# Mutating an antibody Fv against a Paracoccus XRE family regulator

The binder covers a compact patch on a DNA-binding XRE family transcriptional regulator from Paracoccus: the end of one helix, a short loop, the start of the next helix and a nearby glutamate. Every structure here is modelled, and every rise, fall or tie in affinity is calculated rather than measured.

Target: MRFRIKEHRTRLGWTQDHLAKASGLTKGYLSLLEHGKRDPSAEALRSLAAAFGVDVTEMIEPDSAEAQDAIDHLAVYMKLDPEDKVAVSRIARKMLPNGDP

Starting Fv: VH: EVQLLESGGRLVQPGGSLTLSCAASGFTFSDYPMSWLRQAPGKGLEWVSGIEPDPDNIYYAASVKGRFTISRDNSKNTLYLQMNSLTADDTAVYYCAKNLDPYIPSYGFDYWGQGTLVTVSS VL: DIQMTQSPSTLSASVGDRVNITCRASQSITNFLAWYQQKPGKAPKFLMYKASTLHTGVPSRFSGSGSGTEFTLTISSLQPDDFATYYCQHQDADSLTFGQGTKVEIK

In silico complex, binder last:
Amino acid sequence: MRFRIKEHRTRLGWTQDHLAKASGLTKGYLSLLEHGKRDPSAEALRSLAAAFGVDVTEMIEPDSAEAQDAIDHLAVYMKLDPEDKVAVSRIARKMLPNGDP
Amino acid sequence: EVQLLESGGRLVQPGGSLTLSCAASGFTFSDYPMSWLRQAPGKGLEWVSGIEPDPDNIYYAASVKGRFTISRDNSKNTLYLQMNSLTADDTAVYYCAKNLDPYIPSYGFDYWGQGTLVTVSS
Amino acid sequence: DIQMTQSPSTLSASVGDRVNITCRASQSITNFLAWYQQKPGKAPKFLMYKASTLHTGVPSRFSGSGSGTEFTLTISSLQPDDFATYYCQHQDADSLTFGQGTKVEIK
């Protein structure tokens, strides 16, 4: 799975030094992430998305149709009010297959 | 358990030189950024220098840049601070500190050594 | 570049009191703030990070709040072990700044 780090940094005209300051990540880590030598942690991804001013879903380049569907669902979910997020989560959990007959 | 033990602090004359060492154990030293911090007697905390796992990524406070050199030996789990051209303003307890997270320095320093005292006096 | 200003500089309190310590940043640091406790002759002890996430082993009477430029450390019921100096700290890749400290003393 690829992450759109260099793409967003370049869009904003930022150096890696600028991104390190804005995201709170080490410069060495950012170099590893941009070169695909390491995947970002969930917290690192959130910090990068916040620094770029984008949703976390805009950080991910899906590698399958199923991954794209999951990202599309997450993008909608992230825009919901807190009460609606709770309601959607309850409905989704109720639809999970049981270890039924 | 994580342990950091500083050594090498002593009395030196102004203009002198000194090397501090910090022996690290209880974690994968080579994965973590490390820093030196200091605290002058009766004063607050001041960051001095930091070094990433990639030793080419080195940072200094303006007050020490050009005079101090941070380094690390990952095979010996040891952090160093070479201090040159010392002045009375460098008198402090020097702490070795480990960042909480290997990649996110903004999370702060979760383990600190007990400190070593450097006194610069004529 | 970024200044961290703590208030008050000194605070007198009794065991059982609720204590609030404020840290103000000269510009937005989002939630990139840590808190430390230091007793005389000892190294600083890590309390929390991301403004409000308690470090492992820190008593639940400690809490943190804030985002942007103003942050608060709260001790809900002061204990004898809590008389110390408290520092806030901000760090990004090349900027690391501590507040000047808040000393919490016995009233």

Binder residues carry H: for the heavy chain or L: for the light chain, and target residues have no prefix. Numbering is sequential along each chain, not an antibody scheme.

At the start, CDR-H3 lies along the target's G24–L25–T26 loop and reaches Y29, R38 and E43. From CDR-H2, H:E52 hydrogen-bonds to the backbone of K27 and G28. The light chain meets A20, K21, S23 and G24, and L:K50 forms a salt bridge with E43. Each trial mutates the running best, initially this design, and is compared with it.

## Trial 1: L:A93→G

Predicted affinity holds level with L:A93→G. The alanine in CDR-L3 rests against A20, while glycine only grazes A20 and K21. That methyl contact seems to contribute little. The starting design remains the running best.

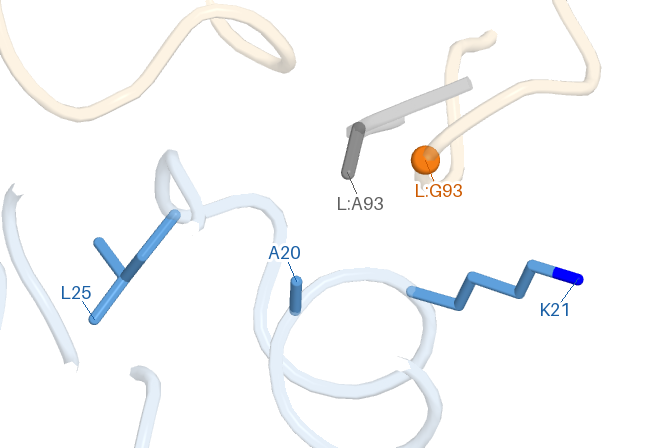
L:A93→G near A20, K21 and L25, with the old side chain gray, the new one orange and target residues blue. Only one of the repeated predictions is pictured each time, with dashes for its possible hydrogen bonds; the text counts only contacts that most of the models share.

## Trial 2: H:E52→H and H:I104→M

With H:E52→H and H:I104→M together, predicted affinity falls. Beforehand, the glutamate touches T26 and bonds to the K27 and G28 backbone, and the isoleucine in CDR-H3 sits against L25 and E43. The variant cannot be placed reliably on the target, so its contacts are unknown and neither mutation can be singled out. Both are dropped.

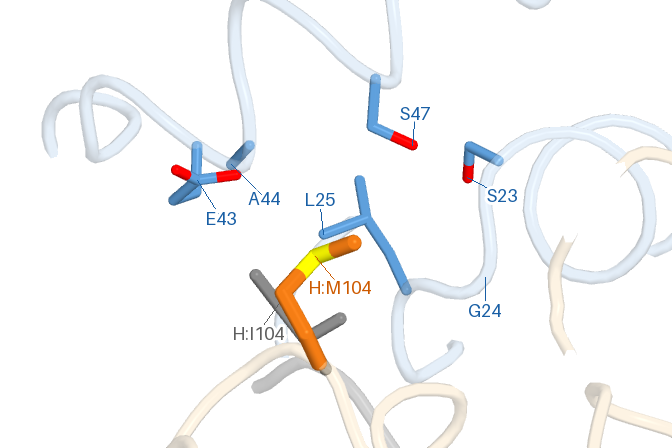
H:I104→M with S23, G24, L25, E43, A44 and S47.

## Trial 3: H:P105→I

H:P105→I brings a large rise in predicted affinity. The CDR-H3 proline lies against G24, L25 and T26. Isoleucine keeps the T26 contact and adds a main-chain hydrogen bond with G24. Its neighbour H:S106 now touches G24 and bonds to its backbone too, and L:F32 reaches A22.

Proline has no amide hydrogen to donate and restricts backbone geometry, so replacing it plausibly lets CDR-H3 pair with the target loop. This becomes the running best.

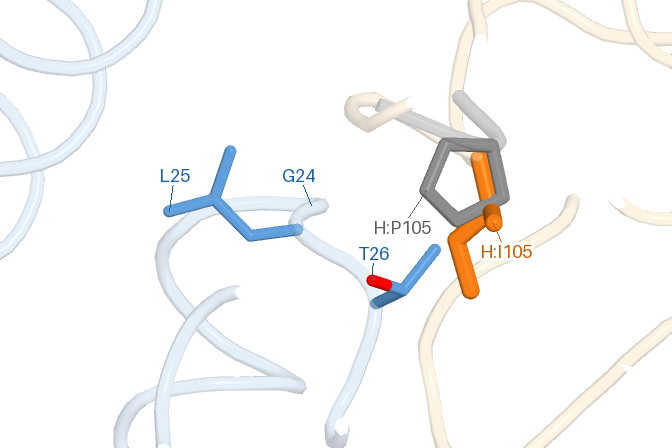
H:P105→I beside G24, L25 and T26.

## Trial 4: H:Y103→F

H:Y103→F leaves predicted affinity about where it was. Both CDR-H3 residues make a backbone hydrogen bond with T26 and lean on Y29. Lacking the hydroxyl, phenylalanine trades the hydrogen bond to R38 for simple contact, which suggests that bond is dispensable. Tyrosine stays.

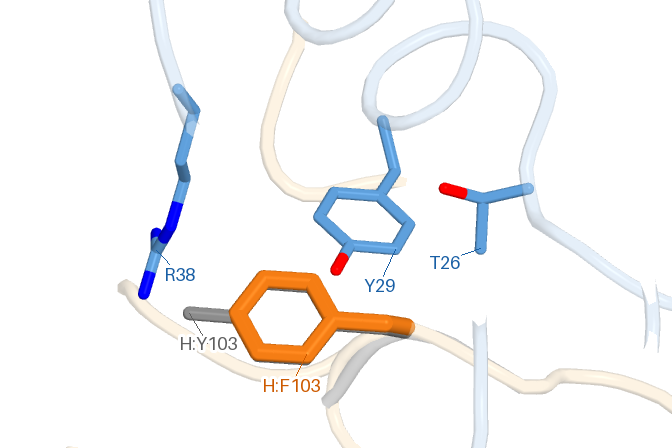
H:Y103→F with T26, Y29 and R38.

## Trial 5: H:Y107→L and L:D94→N

Predicted affinity falls when H:Y107→L is paired with L:D94→N. The CDR-H3 tyrosine touches E43 and hydrogen-bonds to it, whereas leucine holds no lasting contact. In CDR-L3, the aspartate lies against K21 and forms a salt bridge with K27, and neutral asparagine keeps only a hydrogen bond to K27. Either loss could matter, and neither mutation is kept.

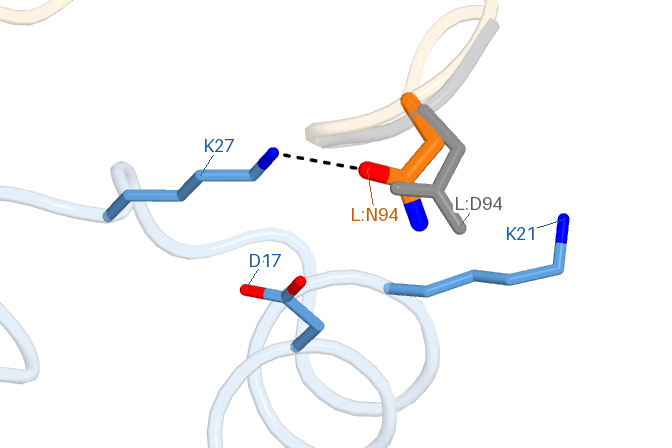
L:D94→N near D17, K21 and K27.

## Trial 6: L:F32→Q

L:F32→Q lowers predicted affinity. The phenylalanine in CDR-L1 covers A22, S23 and G24, which glutamine merely brushes. These small residues leave a shallow surface that probably suits a flat ring better than a flexible polar chain. L:D94 gains a salt bridge with K21, apparently too little to compensate, and the running best is unchanged.

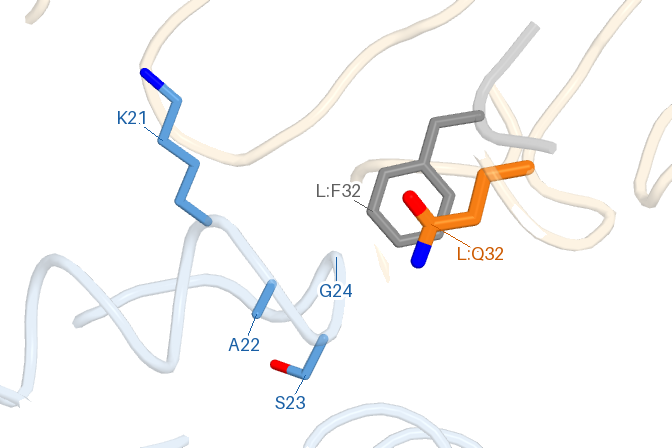
L:F32→Q against K21, A22, S23 and G24.

## Trial 7: H:Y103→H

Predicted affinity rises with H:Y103→H. Histidine retains the backbone bond with T26 and the contact with Y29 but gives up the hydrogen bond to R38. A smaller polar ring may fit more comfortably here, although no new contact explains the gain. The mutation joins the running best.

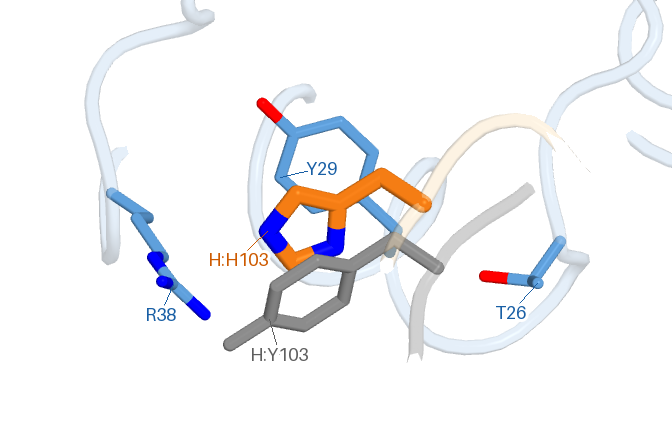
H:Y103→H alongside T26, Y29 and R38.

## Trial 8: H:I104→P

After H:I104→P, predicted affinity falls steeply. Isoleucine bridges L25 and E43, and the proline variant yields no trustworthy bound arrangement. Position 104 sits between residues that bond to the target's backbone, so a proline could distort that stretch as well as remove hydrophobic bulk. Isoleucine is retained.

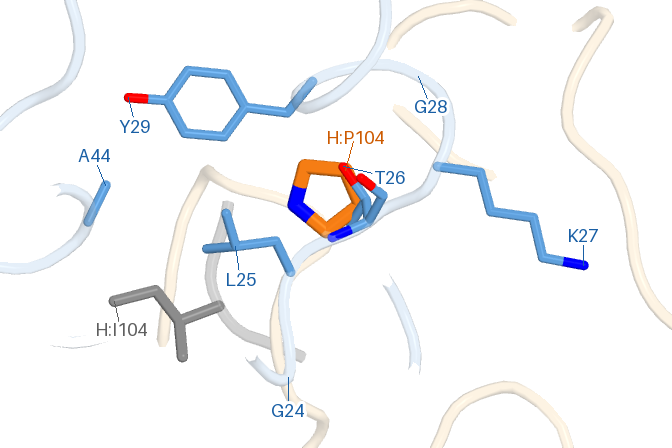
H:I104→P laid onto the earlier design's pose, with G24 through Y29 and A44.

## Trial 9: H:P33→V

H:P33→V makes predicted affinity fall. Either residue at this CDR-H1 position only skims T26, and the differences appear elsewhere. H:E52 loses its bond to the K27 backbone and H:I105 loses contact with T26, while L:D94 gains a salt bridge with K21. Proline may help position the neighbouring loops, and it stays.

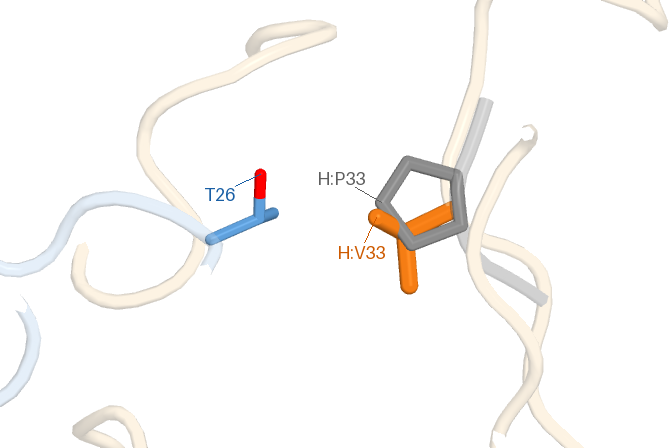
H:P33→V near T26.

## Trial 10: H:S106→D

A large fall in predicted affinity follows H:S106→D. Aspartate still touches G24, but the backbone hydrogen bond made by serine is gone. H:I105 shifts its side-chain contact from T26 to G24, L:F32 loses A22 and S23, and H:E52 picks up K27. A larger, charged residue seems to unsettle the fit around the target loop. The mutation is discarded.

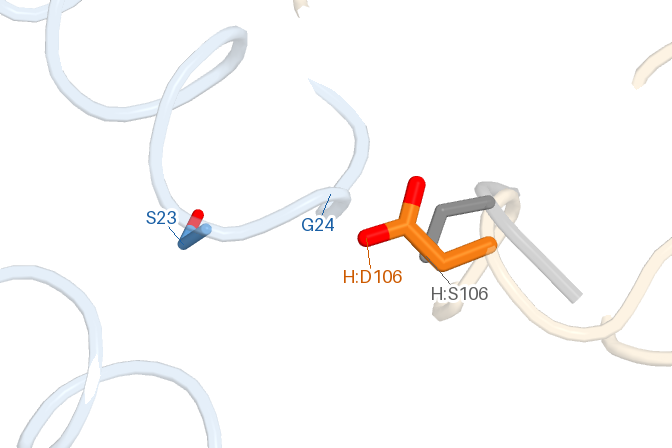
H:S106→D beside S23 and G24.

## Trial 11: H:Y59→R and L:D94→N

Combining H:Y59→R with L:D94→N produces no clear change in predicted affinity. The CDR-H2 tyrosine lightly touches K27, and arginine makes no consistent contact. Asparagine gives up the K27 salt bridge and only grazes D17, K21 and K27, while H:E52 gains contact with K27.

The tie hints that H:Y107→L was the costlier mutation in trial 5, though neither pair isolates it. The running best stands.

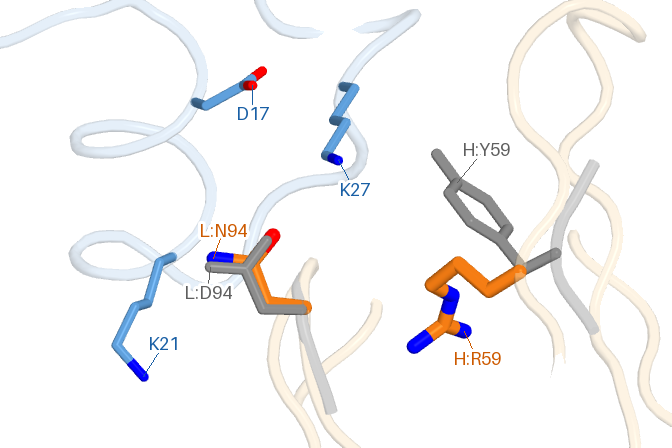
L:D94→N and H:Y59→R with D17, K21 and K27.

## Trial 12: H:D54→W and H:Y107→D

Predicted affinity falls for H:D54→W with H:Y107→D. The CDR-H2 aspartate has no stable contact, and tryptophan just brushes G28, Y29 and L32, while H:P55 comes against G28. Position 107 loses its contact with E43, which may repel an incoming aspartate. The cost cannot be divided between the mutations, and both are dropped.

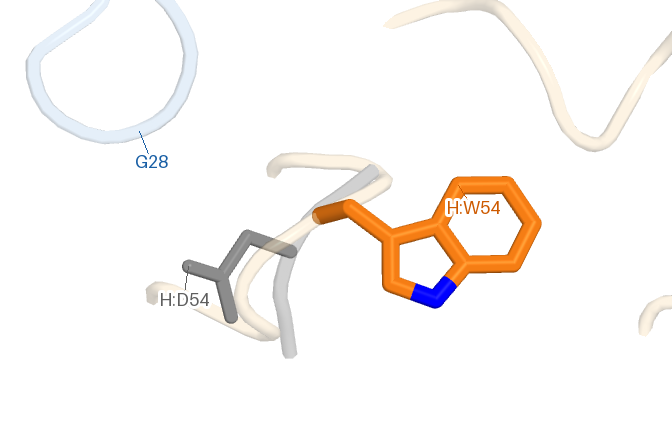
H:D54→W near G28.

## Trial 13: H:E52→D and H:H103→Y

H:E52→D and H:H103→Y together send predicted affinity sharply down. The shorter acid loses the bonds to the K27 and G28 backbone and scarcely reaches T26. Tyrosine keeps the T26 and Y29 contacts and restores the R38 hydrogen bond, and L:D94 gains a salt bridge with K21.

Undoing trial 7 presumably explains part of the fall, and the aspartate may add the rest. Neither is carried forward.

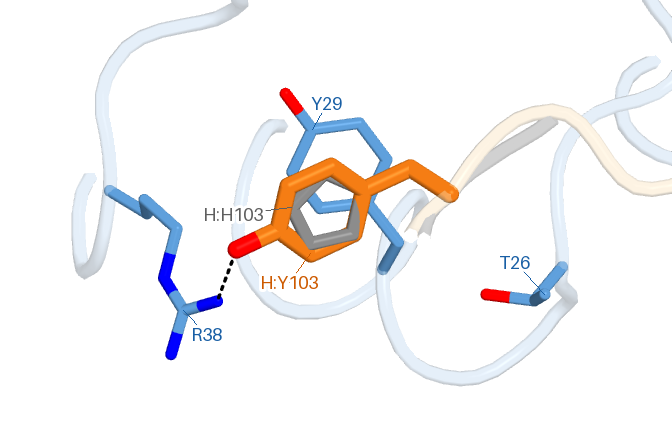
H:H103→Y with T26, Y29 and R38.

## Trial 14: H:E52→T

Predicted affinity is essentially unchanged by H:E52→T. Threonine stays against T26 but lacks the glutamate's bonds to the K27 and G28 backbone. Elsewhere, H:D54 gains a salt bridge with R38 and L:D94 loses contact with K21. Those backbone bonds therefore look replaceable, perhaps offset by the new salt bridge. The running best keeps glutamate.

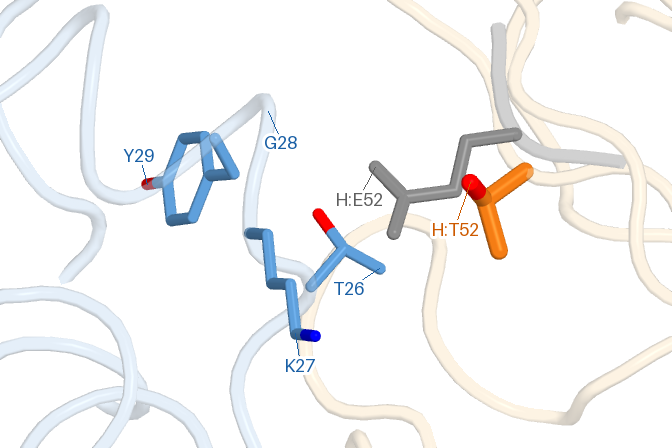
H:E52→T beside T26, K27, G28 and Y29.

## Trial 15: H:N57→L and H:F109→L

The pair H:N57→L and H:F109→L raises predicted affinity. Position 57 in CDR-H2 only skims K27 and G28 before and after, and position 109 in CDR-H3 has no persistent target contact either way. L:D94 gains a salt bridge with K21, but that also appears in variants that fare worse. The contacts do not explain the rise or show which mutation causes it. Both enter the running best.

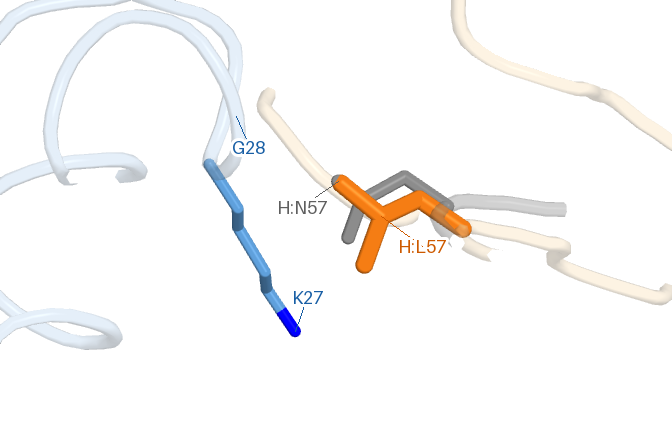
H:N57→L near K27 and G28.

## Trial 16: H:P33→Y

Predicted affinity falls with H:P33→Y. Despite its size, tyrosine touches T26 as faintly as proline does, and no altered contact accounts for the result. Since valine also does worse, a role for proline in shaping CDR-H1 is plausible. It remains in place.

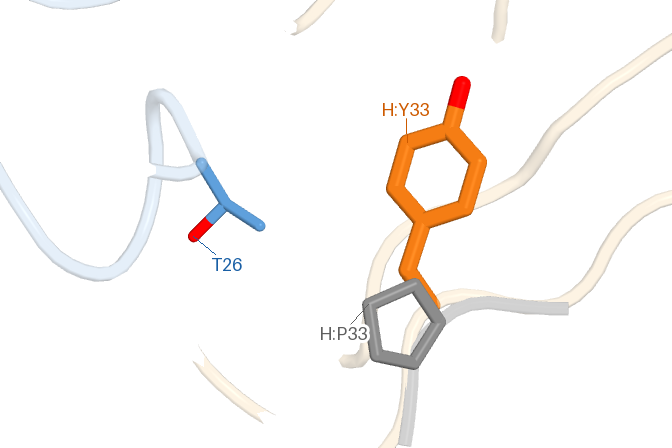
H:P33→Y close to T26.

## Trial 17: H:H103→L

H:H103→L causes a fall in predicted affinity. Leucine preserves the T26 backbone bond and the Y29 contact and also touches R38, but H:Y107 loses its close fit against E43. Histidine has now outperformed both a larger ring and an aliphatic chain, suggesting that a compact polar ring suits this spot. It is kept.

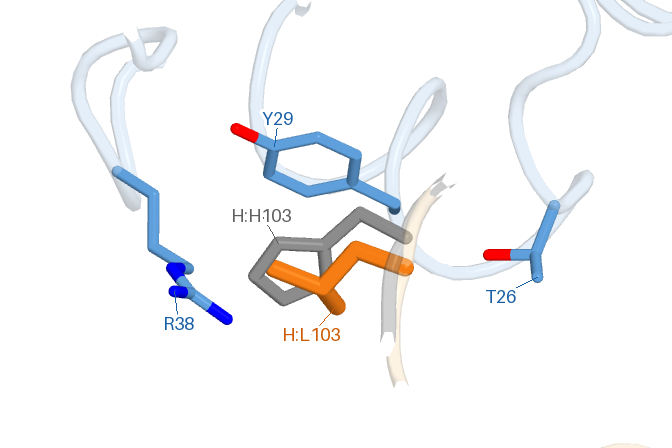
H:H103→L with T26, Y29 and R38.

## Trial 18: H:I105→L

With H:I105→L, predicted affinity falls. Leucine maintains the G24 backbone bond and the T26 contact, and H:L57 settles against K27. However, H:I104 and H:Y107 no longer press against E43, nor H:S106 against G24. Isoleucine branches closer to the backbone and may hold CDR-H3 in a better shape, so an available amide hydrogen seems to be only part of its advantage. Isoleucine stays.

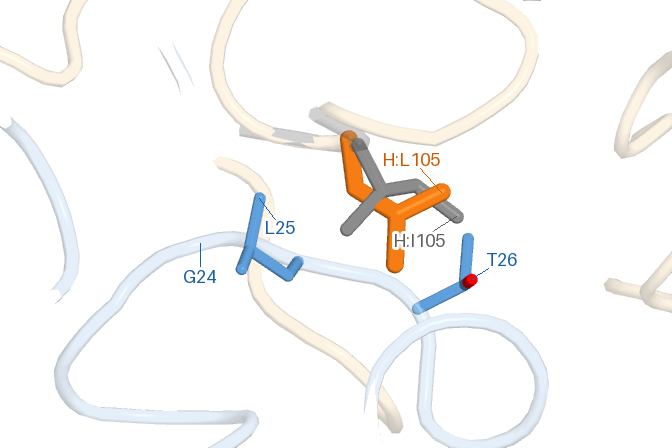
H:I105→L beside G24, L25 and T26.

## The final design

The overall best is the design from trial 15, carrying H:N57→L, H:Y103→H, H:P105→I and H:F109→L. Its predicted affinity is far above that of the start, and its interface is modelled with confidence.

Final Fv: VH: EVQLLESGGRLVQPGGSLTLSCAASGFTFSDYPMSWLRQAPGKGLEWVSGIEPDPDLIYYAASVKGRFTISRDNSKNTLYLQMNSLTADDTAVYYCAKNLDPHIISYGLDYWGQGTLVTVSS VL: DIQMTQSPSTLSASVGDRVNITCRASQSITNFLAWYQQKPGKAPKFLMYKASTLHTGVPSRFSGSGSGTEFTLTISSLQPDDFATYYCQHQDADSLTFGQGTKVEIK

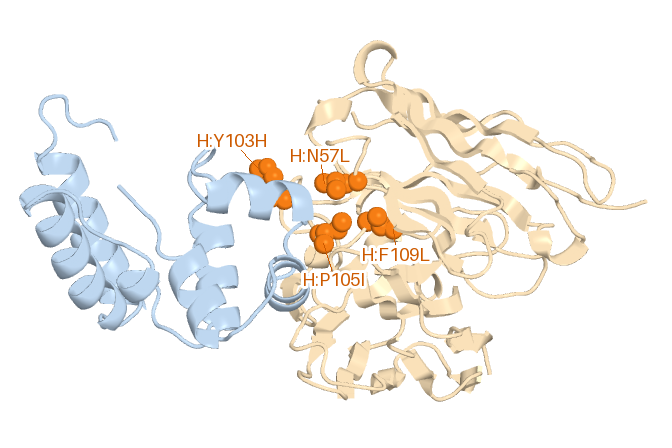
The whole final complex, with the target pale blue, the binder pale orange and side chains that differ from the start as orange spheres.

## What this target wants from a binder

The predictions favor a CDR-H3 that pairs backbone to backbone with the target loop, through H:H103 at T26 and through H:I105 and H:S106 at G24. The preferred side chains are a compact polar ring at H:103 beside Y29, isoleucine at H:104 against L25 and E43, a β-branched hydrophobic residue at H:105, and small, neutral serine at H:106.

Around that core, they favor an aromatic ring at L:32 over A22–G24 and proline at H:33. H:Y107 and L:K50 complement E43, though the tyrosine is only changed in pairs and the lysine is untested. The leucines at H:57 and H:109 are supported only together.

The edges appear more tolerant. L:D92 and L:D94 form salt bridges in the K21 and K27 region, yet L:D94→N is tolerated in one pairing. L:93 accepts glycine, H:52 accepts threonine, and a hydrogen bond to R38 is unnecessary.

The predictions argue against proline at H:104 or H:105, aspartate at H:106, leucine at H:103 or H:105, glutamine at L:32, and valine or tyrosine at H:33. Histidine or aspartate at H:52 is also suspect, though each appears only alongside another mutation.